# Designing a minibinder for a bacterial HTH araC/xylS-type domain-containing protein

Target sequence: MKLIKTYKQVNEKDKDLDFRISKMEDIYESRNGEIDVPHIHEYYTMLLTIKAKGKHVIDFKSYPLSDNQVFFIKPHQVHQVVEDKKSFGFVIVFSNQFLVKNNINTCFIDDLNLFNNFGENPPLILNNKEQEKLSNYVLEMLLYSQSEIMFKEEAIGALLKLLLIHCHNLCSKSPKETIQGCPGNSVLKSFKNLVSENYSIWHSTSNYANELNISPDHLNRIIKSLTGKTAKAHIQGQIIIIAKRLIYFTDLSSKEIGHKLGFSEPANFSAFFKNCTGVPPSKFKTTI

Starting binder: GPIERLRKFLSEKQIKFLLYMRRLQVFLGMKDDSIFIDAVKRFVKDEEDAKEVIELIRREVAEE

Computed backbone of the complex, before any changes:
């Protein structure tokens, strides 16, 4: 995959970067009036807006950029912030290495269910008290980074973990999240992971249901009750997001992309892509 | 001015950070400023000096 172009705001100076907090206003000023370009990060990104207006394009889906939002972007997602005017807020980035150093394992990150939503990234919306609470966690992390004390990296890691936990609990207030104490979250978690690992080989719900030792109908009922979409819809959505990345960032033909995504015939991929997006792959490239 | 007085107690980096923190709290309408007070006390150990720094920063931000 040397053909995927990577656009990083901090790529050259940050190849050893484990953790950083940047102010949105400073990033805006550093662009000197230029528009942000689409880019990929090799670390987790949280975008906490205080004042903002524009759009946040993540994996070719546009979300309103506005006040009092938190976006969660996992490694290798493509995103671009398009600001109508200078924004205020925080960009928090952290690597898997930073998590390991602070004993925050990937199972915990997966259980928080903040970063993996089948390729979608709707923001968390905050009220004033929630904004104050999250902003205070970020300010505490910044205060430790400015301090000459022992264990400051550990303190920052603990504060990051608390920030993530608090965000999880804000998400869990939705009524359709009432099964949190039920093992149903483990089926959803396992399904999310299986799709992420196998979408290029397994296109049908039955592939995943077999691996999970449940019927396809049972898997669809669980996934639809927890997410509002069928397992099939999530599988197709994941394939489409990867297809869009390959079309945009590589010189691969539709035939080559279809092959990489597990379609034996190029026409099957083209029909699939058109059915899911409304346009054939060749036209998608020209609309970007 | 107030900024010159702050340099007696704090580095340029610390002044910028404390001003930023206070400006953000005022902008958000935060009534609880305990983290700002704690931040000043972390940088300025003498209690009377810390009180002076708190007042100088509060005044500077209020005049903006």
């Amino acid at each position: 995959m040397k053909l995927i172009k990577t656009y990083k705001q901090v790529n050259e100076k940050d190849k050893d970067l484990d953790f950083r907090i940047s102010k949105m206003e400073d990033i805006y000023e550093s662009r000197n009036g230029e528009i942000d370009v689409p880019h990929i990060h090799e670390y987790y990104t949280m975008l906490l807006t205080i004042k903002a207006k524009g759009k946040h394009v993540i994996d070719f889906k546009s979300y309103p950029l506005s006040d009092n939002q938190v976006f969660f972007i996992k490694p290798h997602q493509v995103h671009q912030v398009v600001e109508d005017k200078k924004s205020f807020g925080f960009v928090i980035v952290f690597s898997n290495q930073f998590l390991v150093k602070n004993n925050i394992n990937t199972c915990f990150i997966d259980d928080l269910n903040l970063f993996n939503n089948f390729g979608e990234n709707p923001p968390l919306i905050l009220n004033n008290k929630e904004q104050e609470k999250l902003s205070n966690y970020v300010l505490e992390m910044l205060l430790y980074s400015q301090s000459e004390i022992m264990f400051k990296e550990e303190a920052i890691g603990a504060l990051l973990k608390l920030l993530l936990i608090h965000c999880h609990n804000l998400c869990s207030k939705s009524p359709k999240e009432t099964i949190q104490g039920c093992p149903g979250n483990s089926v959803l978690k396992s399904f999310k992971n299986l799709v992420s690992e196998n979408y290029s080989i397994w296109h049908s719900t039955s592939n995943y249901a077999n691996e999970l030792n449940i019927s396809p109908d049972h898997l669809n009922r669980i996934i639809k009750s927890l997410t509002g979409k069928t397992a099939k819809a999530h599988i197709q959505g994941q394939i489409i997001i990867i297809a869009k990345r390959l079309i945009y960032f590589t010189d691969l033909s539709s035939k080559e992309i279809g092959h990489k995504l597990g379609f034996s015939e190029p026409a099957n991929f083209s029909a699939f892509f058109k059915n899911c997006t409304g346009v054939p792959p060749s036209k998608f490239k020209t609309t970007i | 001015g107030p900024i010159e007085r702050l340099r007696k107690f704090l580095s340029e980096k610390q002044i910028k950070f404390l001003l930023y923190m206070r400006r953000l709290q005022v902008f958000l309408g935060m009534k609880d400023d305990s983290i700002f007070i704690d931040a000043v006390k972390r940088f300025v150990k003498d209690e009377e000096d810390a009180k002076e720094v708190i007042e100088l920063i509060r005044r500077e931000v209020a005049e903006e």

Every structure and every statement about binding here comes from computational prediction, with nothing measured.

1. When it comes to the binder mutations tyrosine 20 to tryptophan, arginine 22 to tryptophan and arginine 42 to phenylalanine, predicted binding gets worse. The binder docks differently: position 20 leaves target Lys23 and Phe90 to hydrogen-bond with target Glu140, and position 42 moves from target Leu143 to Ile50 and Ser135. Trp22 makes no lasting contact. The starting design remains the parent, the best design so far.

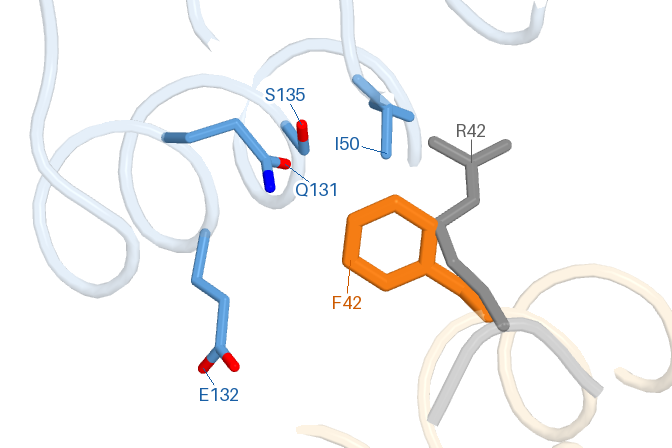
Arginine 42 to phenylalanine near target Ile50, Gln131, Glu132 and Ser135, with the old binder laid onto the new pose (old side chain gray, new orange, target residues blue). Each close-up shows one of several predicted models, with close polar atoms joined by dashes; only those that persist from model to model count as bonds in the text.

2. Carrying tyrosine 20 to tryptophan, aspartate 32 to asparagine and aspartate 38 to arginine, the binder forms a stronger predicted interaction than the parent. On helix 2, the larger Trp20 ring keeps target Lys23 and Phe90 and reaches the hydrophobic Leu139 and Leu142. On helix 3, Arg38 forms a salt bridge with target Glu140, which aspartate could not, and Arg42 gains a hydrogen bond to target Ser147. Asn32 stays clear. Packing and charge may both contribute, and this variant becomes the parent.

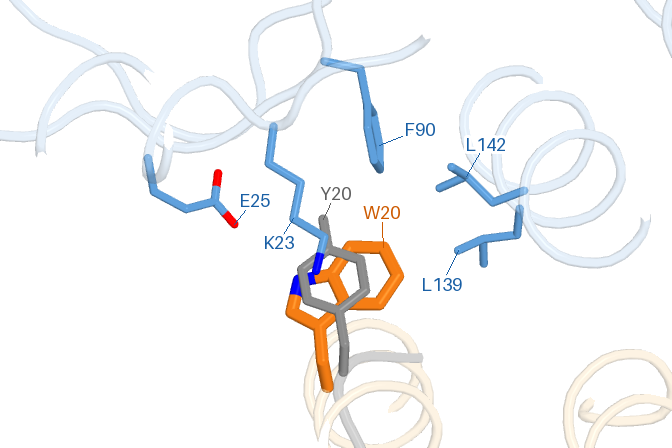
Tyrosine 20 to tryptophan, with target Lys23, Glu25, Phe90, Leu139 and Leu142.

3. Modeling suggests that, upon mutating arginine 38 to isoleucine and phenylalanine 43 to tyrosine, the binder loses affinity. Ile38 rests against target Leu143 but gives up the salt bridge, while Tyr43 only grazes target Gln146, where phenylalanine packed. Either loss could be responsible. The parent stays.

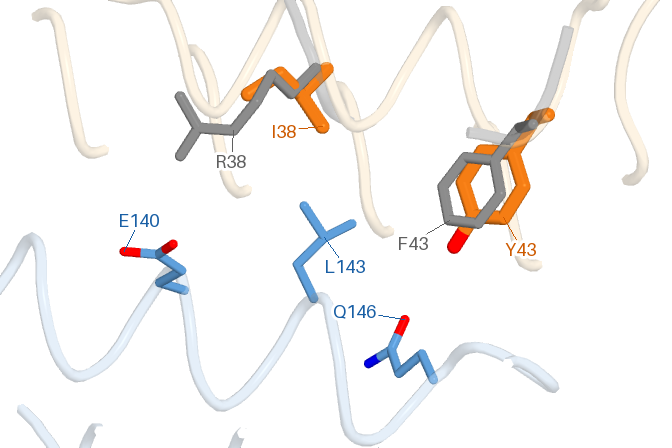
Arginine 38 to isoleucine and phenylalanine 43 to tyrosine, with target Glu140, Leu143 and Gln146.

4. Should the binder carry phenylalanine 17 to tryptophan, leucine 24 to alanine and phenylalanine 27 to leucine, its predicted affinity falls. Trp17 adds target Leu143 and Leu27 adds target Phe88, but the short Ala24 loses target Phe90 and hardly reaches Leu139. Binder Ala39 and Phe43 also lose packing. A gap at position 24 plausibly outweighs the gains, and the parent is kept.

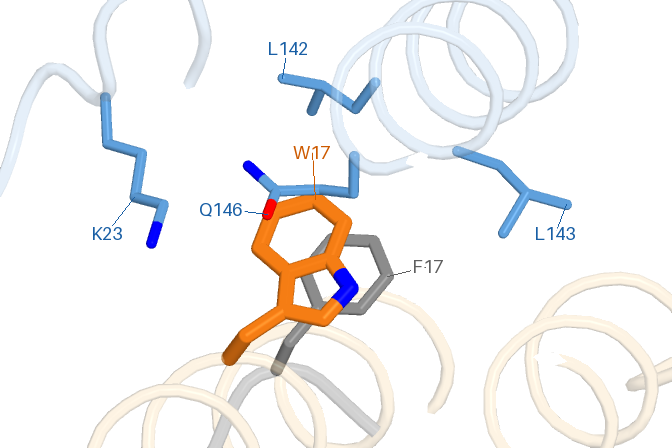
Phenylalanine 17 to tryptophan, with target Lys23, Leu142, Leu143 and Gln146.

5. Adding serine 11 to threonine and leucine 24 to phenylalanine should make binding tighter in the model. Loop position 11 lies off the interface either way. Phe24 keeps target Phe90 and Leu139 and extends to Ile50 and Ser135, so the ring probably fills this largely hydrophobic site better than leucine. Both mutations are carried forward.

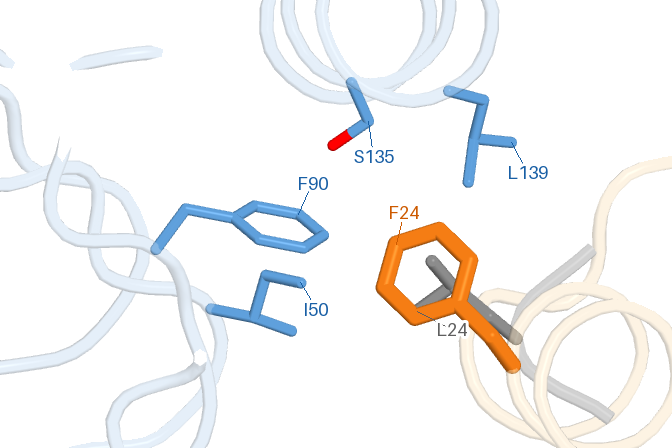
Leucine 24 to phenylalanine, with target Ile50, Phe90, Ser135 and Leu139.

6. With phenylalanine 24 to valine and arginine 42 to valine, predicted binding gets worse. Val24 retains only target Leu139. Val42 touches target Gln146 and Ser147, but loses Leu143, Ile149 and the hydrogen bond to Ser147. Both side chains seem too short for their sites, and the parent stands.

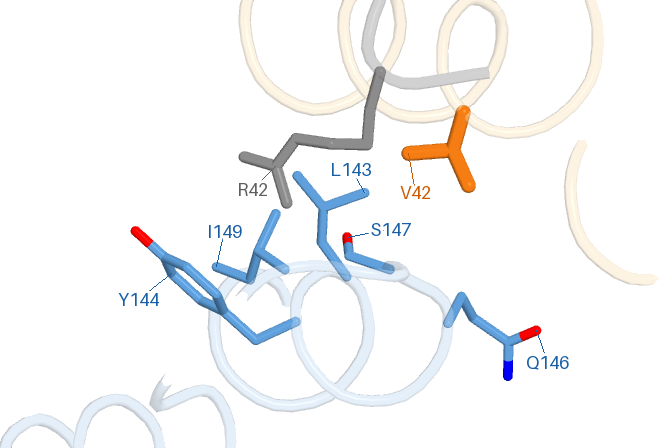
Arginine 42 to valine, with target Leu143, Tyr144, Gln146, Ser147 and Ile149.

7. Carrying arginine 38 to lysine and phenylalanine 43 to glutamine, the binder forms a far weaker predicted interaction than the parent. Lys38 preserves the salt bridge to target Glu140. Gln43, however, loses target Gln146, and binder Arg42 shifts from target Ser147 and Ile149 to Tyr144. Suspicion falls on the missing ring, though its effect is not isolated. Neither mutation is kept.

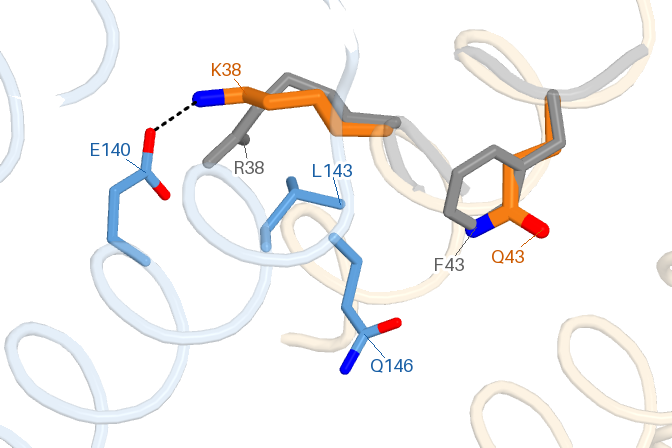
Arginine 38 to lysine and phenylalanine 43 to glutamine, with target Glu140, Leu143 and Gln146.

8. Modeling suggests that, upon mutating phenylalanine 27 to lysine and isoleucine 35 to arginine, the binder loses much of its affinity. No reliable pose emerges. In the parent, Phe27 lies against target Ile50, Lys51 and Phe88, and Ile35 against target Leu139 and Glu140. Charges probably suit these packing sites poorly, particularly a lysine facing target Lys51. The parent remains.

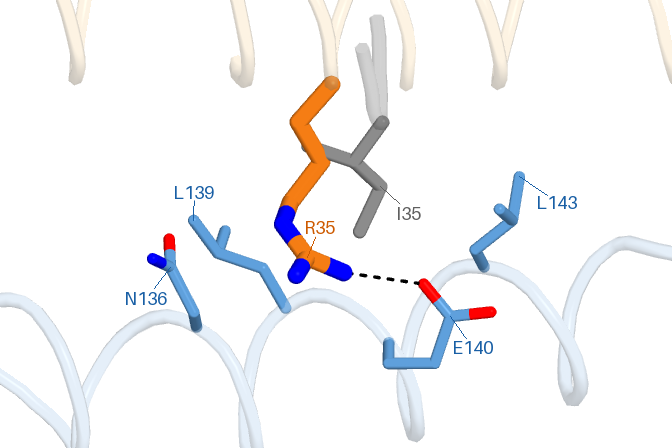
Isoleucine 35 to arginine, with target Asn136, Leu139, Glu140 and Leu143.

9. Should the binder carry phenylalanine 17 to isoleucine and phenylalanine 24 to alanine, its predicted affinity falls sharply. The model cannot place this variant with confidence. Helix 2 loses both the ring covering target Leu142, Leu143 and Gln146 and the ring between target Ile50, Phe90, Ser135 and Leu139, likely removing much of its hydrophobic grip. The parent is retained.

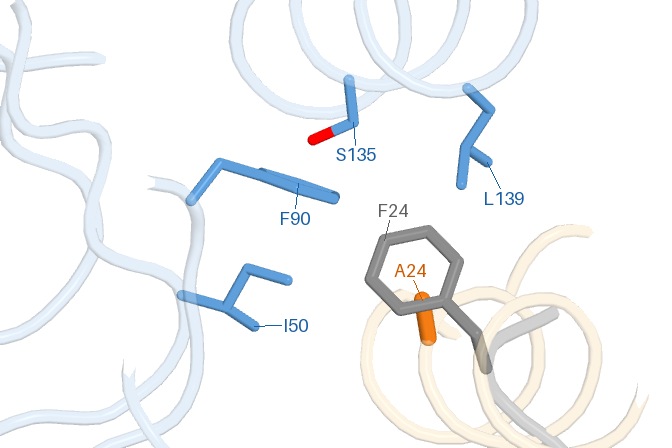
Phenylalanine 24 to alanine, with target Ile50, Phe90, Ser135 and Leu139.

10. Adding methionine 21 to lysine and arginine 38 to leucine should make binding much weaker in the model. Again, the pose is uncertain. Leucine cannot pair with target Glu140, and although Met21 only brushes target Leu139, lysine may bring a charge too near that hydrophobic surface. The parent stays.

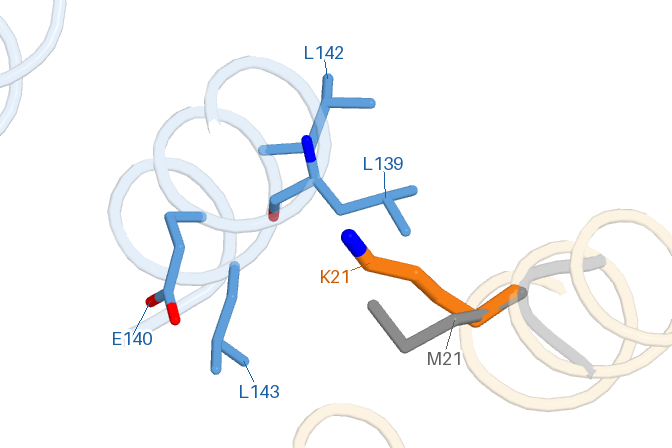
Methionine 21 to lysine, with the variant laid onto the parent's pose, near target Leu139, Glu140, Leu142 and Leu143.

11. When it comes to lysine 31 to glutamate and arginine 42 to lysine, predicted binding gets worse. Loop position 31 still skims target Glu132, now with a like charge. Lys42 loses target Ile149 and the Ser147 hydrogen bond, and scarcely touches Leu143 or Ser147. Positive charge alone apparently cannot replace arginine's reach and flat guanidinium group. The variant is dropped.

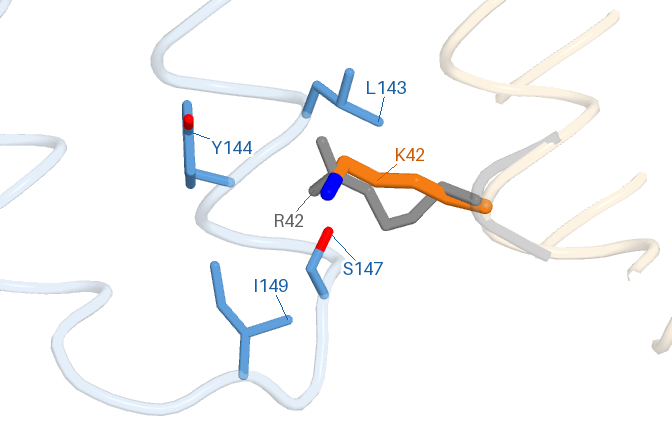
Arginine 42 to lysine, with target Leu143, Tyr144, Ser147 and Ile149.

12. Carrying phenylalanine 9 to tyrosine and arginine 42 to phenylalanine, the binder forms a weaker predicted interaction than the parent. Position 9, on helix 1, stays away from the target. Phe42 packs against target Leu143, Tyr144 and Ser147, but loses Ile149 and cannot donate a side-chain hydrogen bond. Bulk alone seems insufficient too, and the parent is kept.

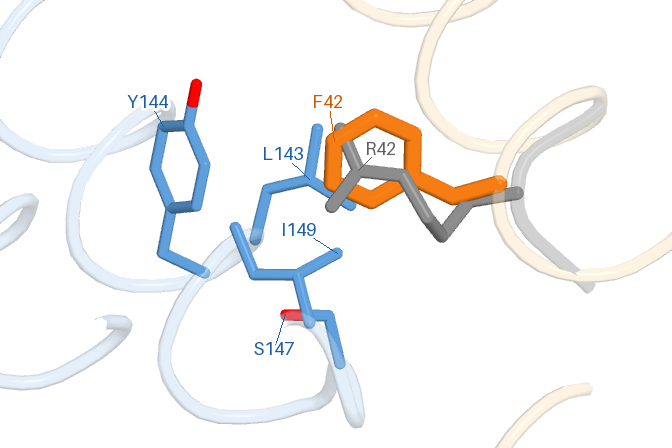
Arginine 42 to phenylalanine, with target Leu143, Tyr144, Ser147 and Ile149.

13. Modeling suggests that, upon mutating arginine 5 to glutamate, isoleucine 35 to valine and aspartate 49 to asparagine, the binder roughly retains its affinity. Positions 5 and 49, on helices 1 and 4, are outside the interface. Val35 loses target Glu140 but keeps Leu139, suggesting that the hydrophobic contact matters more. With no clear gain, the parent stands.

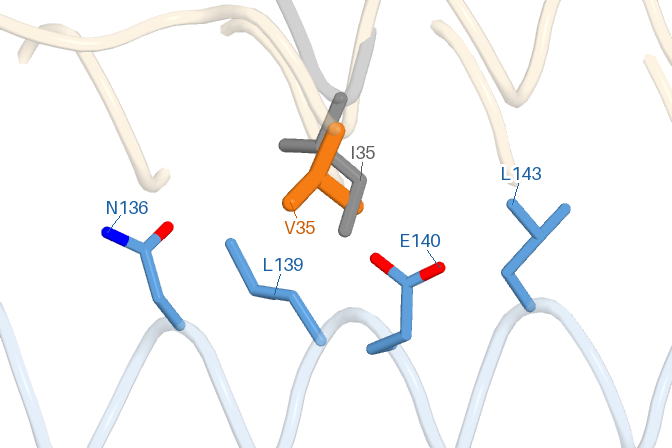
Isoleucine 35 to valine, with target Asn136, Leu139, Glu140 and Leu143.

14. Should the binder carry phenylalanine 17 to methionine and leucine 28 to valine, its predicted affinity falls. Met17 holds target Leu143 and Gln146 but loses Leu142, perhaps for want of a broad ring. Val28 settles against target Ile50, giving up leucine's glancing contacts with Gln131, Glu132 and Ser135. Binder Arg42 also loses target Ile149. The parent remains.

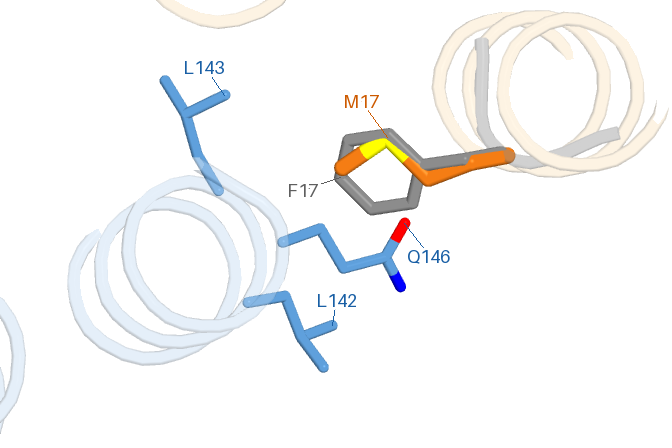
Phenylalanine 17 to methionine, with target Leu142, Leu143 and Gln146.

15. Adding arginine 42 to lysine and phenylalanine 43 to tyrosine should make binding far weaker in the model. Lys42 packs against target Leu143 and Ser147 but loses the hydrogen bond and Ile149, while Tyr43 again only grazes target Gln146. The drop exceeds that of variant 11, which also has Lys42, hinting that the added hydroxyl carries its own cost. Neither mutation is kept.

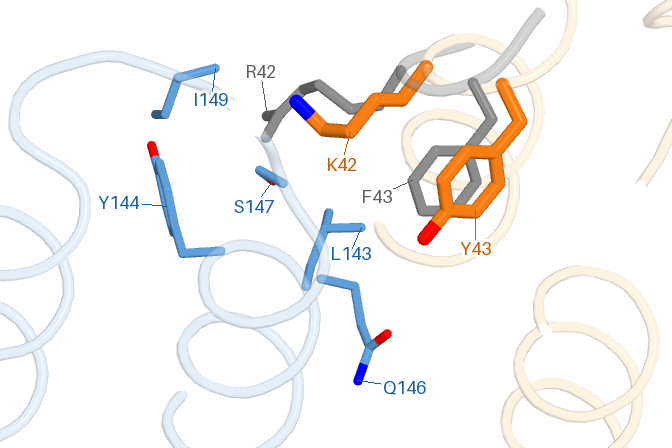
Arginine 42 to lysine and phenylalanine 43 to tyrosine, with target Leu143, Tyr144, Gln146, Ser147 and Ile149.

16. With lysine 16 to glutamate and glutamine 25 to isoleucine, predicted binding gets better. Neither helix 2 position had a lasting contact, and now Ile25 just brushes target Leu139. Elsewhere, binder Lys31 and Asn32 gain backbone hydrogen bonds to target Glu132, and binder Phe43 gains target Leu143. The mutated residues' own contacts explain little, so the benefit may be indirect. Both are carried forward.

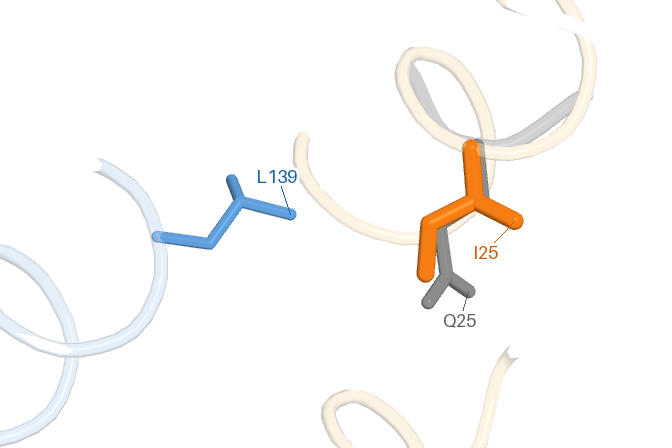
Glutamine 25 to isoleucine, with target Leu139.

Variant 16 is the best design overall, predicted to bind far better than the start through a confidently modeled interface. It combines the mutations of variants 2, 5 and 16.

Final binder: GPIERLRKFLTEKQIEFLLWMRRFIVFLGMKNDSIFIRAVKRFVKDEEDAKEVIELIRREVAEE

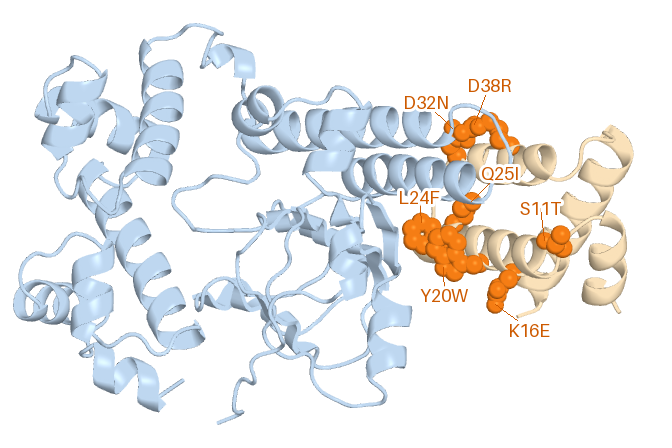
The final complex, with the target pale blue, the binder pale orange and side chains that differ from the start as orange spheres.

For this target, the predictions favor an aromatic face on binder helix 2: Phe17 against target Leu142 and Leu143, Trp20 and Phe24 spanning target Phe90 and Leu139, and Phe27 beside target Ile50 and Phe88. The following loop packs through Met30 and makes backbone hydrogen bonds to target Glu132.

On helix 3, they favor isoleucine or valine at 35 against target Leu139, Arg38 opposite target Glu140, Arg42 both packing and hydrogen-bonding at target Ser147, and Phe43 against target Leu143 and Gln146.

They disfavor small residues at 24, losing the ring at 17, charges at 21, 27 or 35, aliphatic residues at 38, the replacements tried for Arg42, and polar groups at 43. Because every variant combines mutations, each of these preferences is an inference.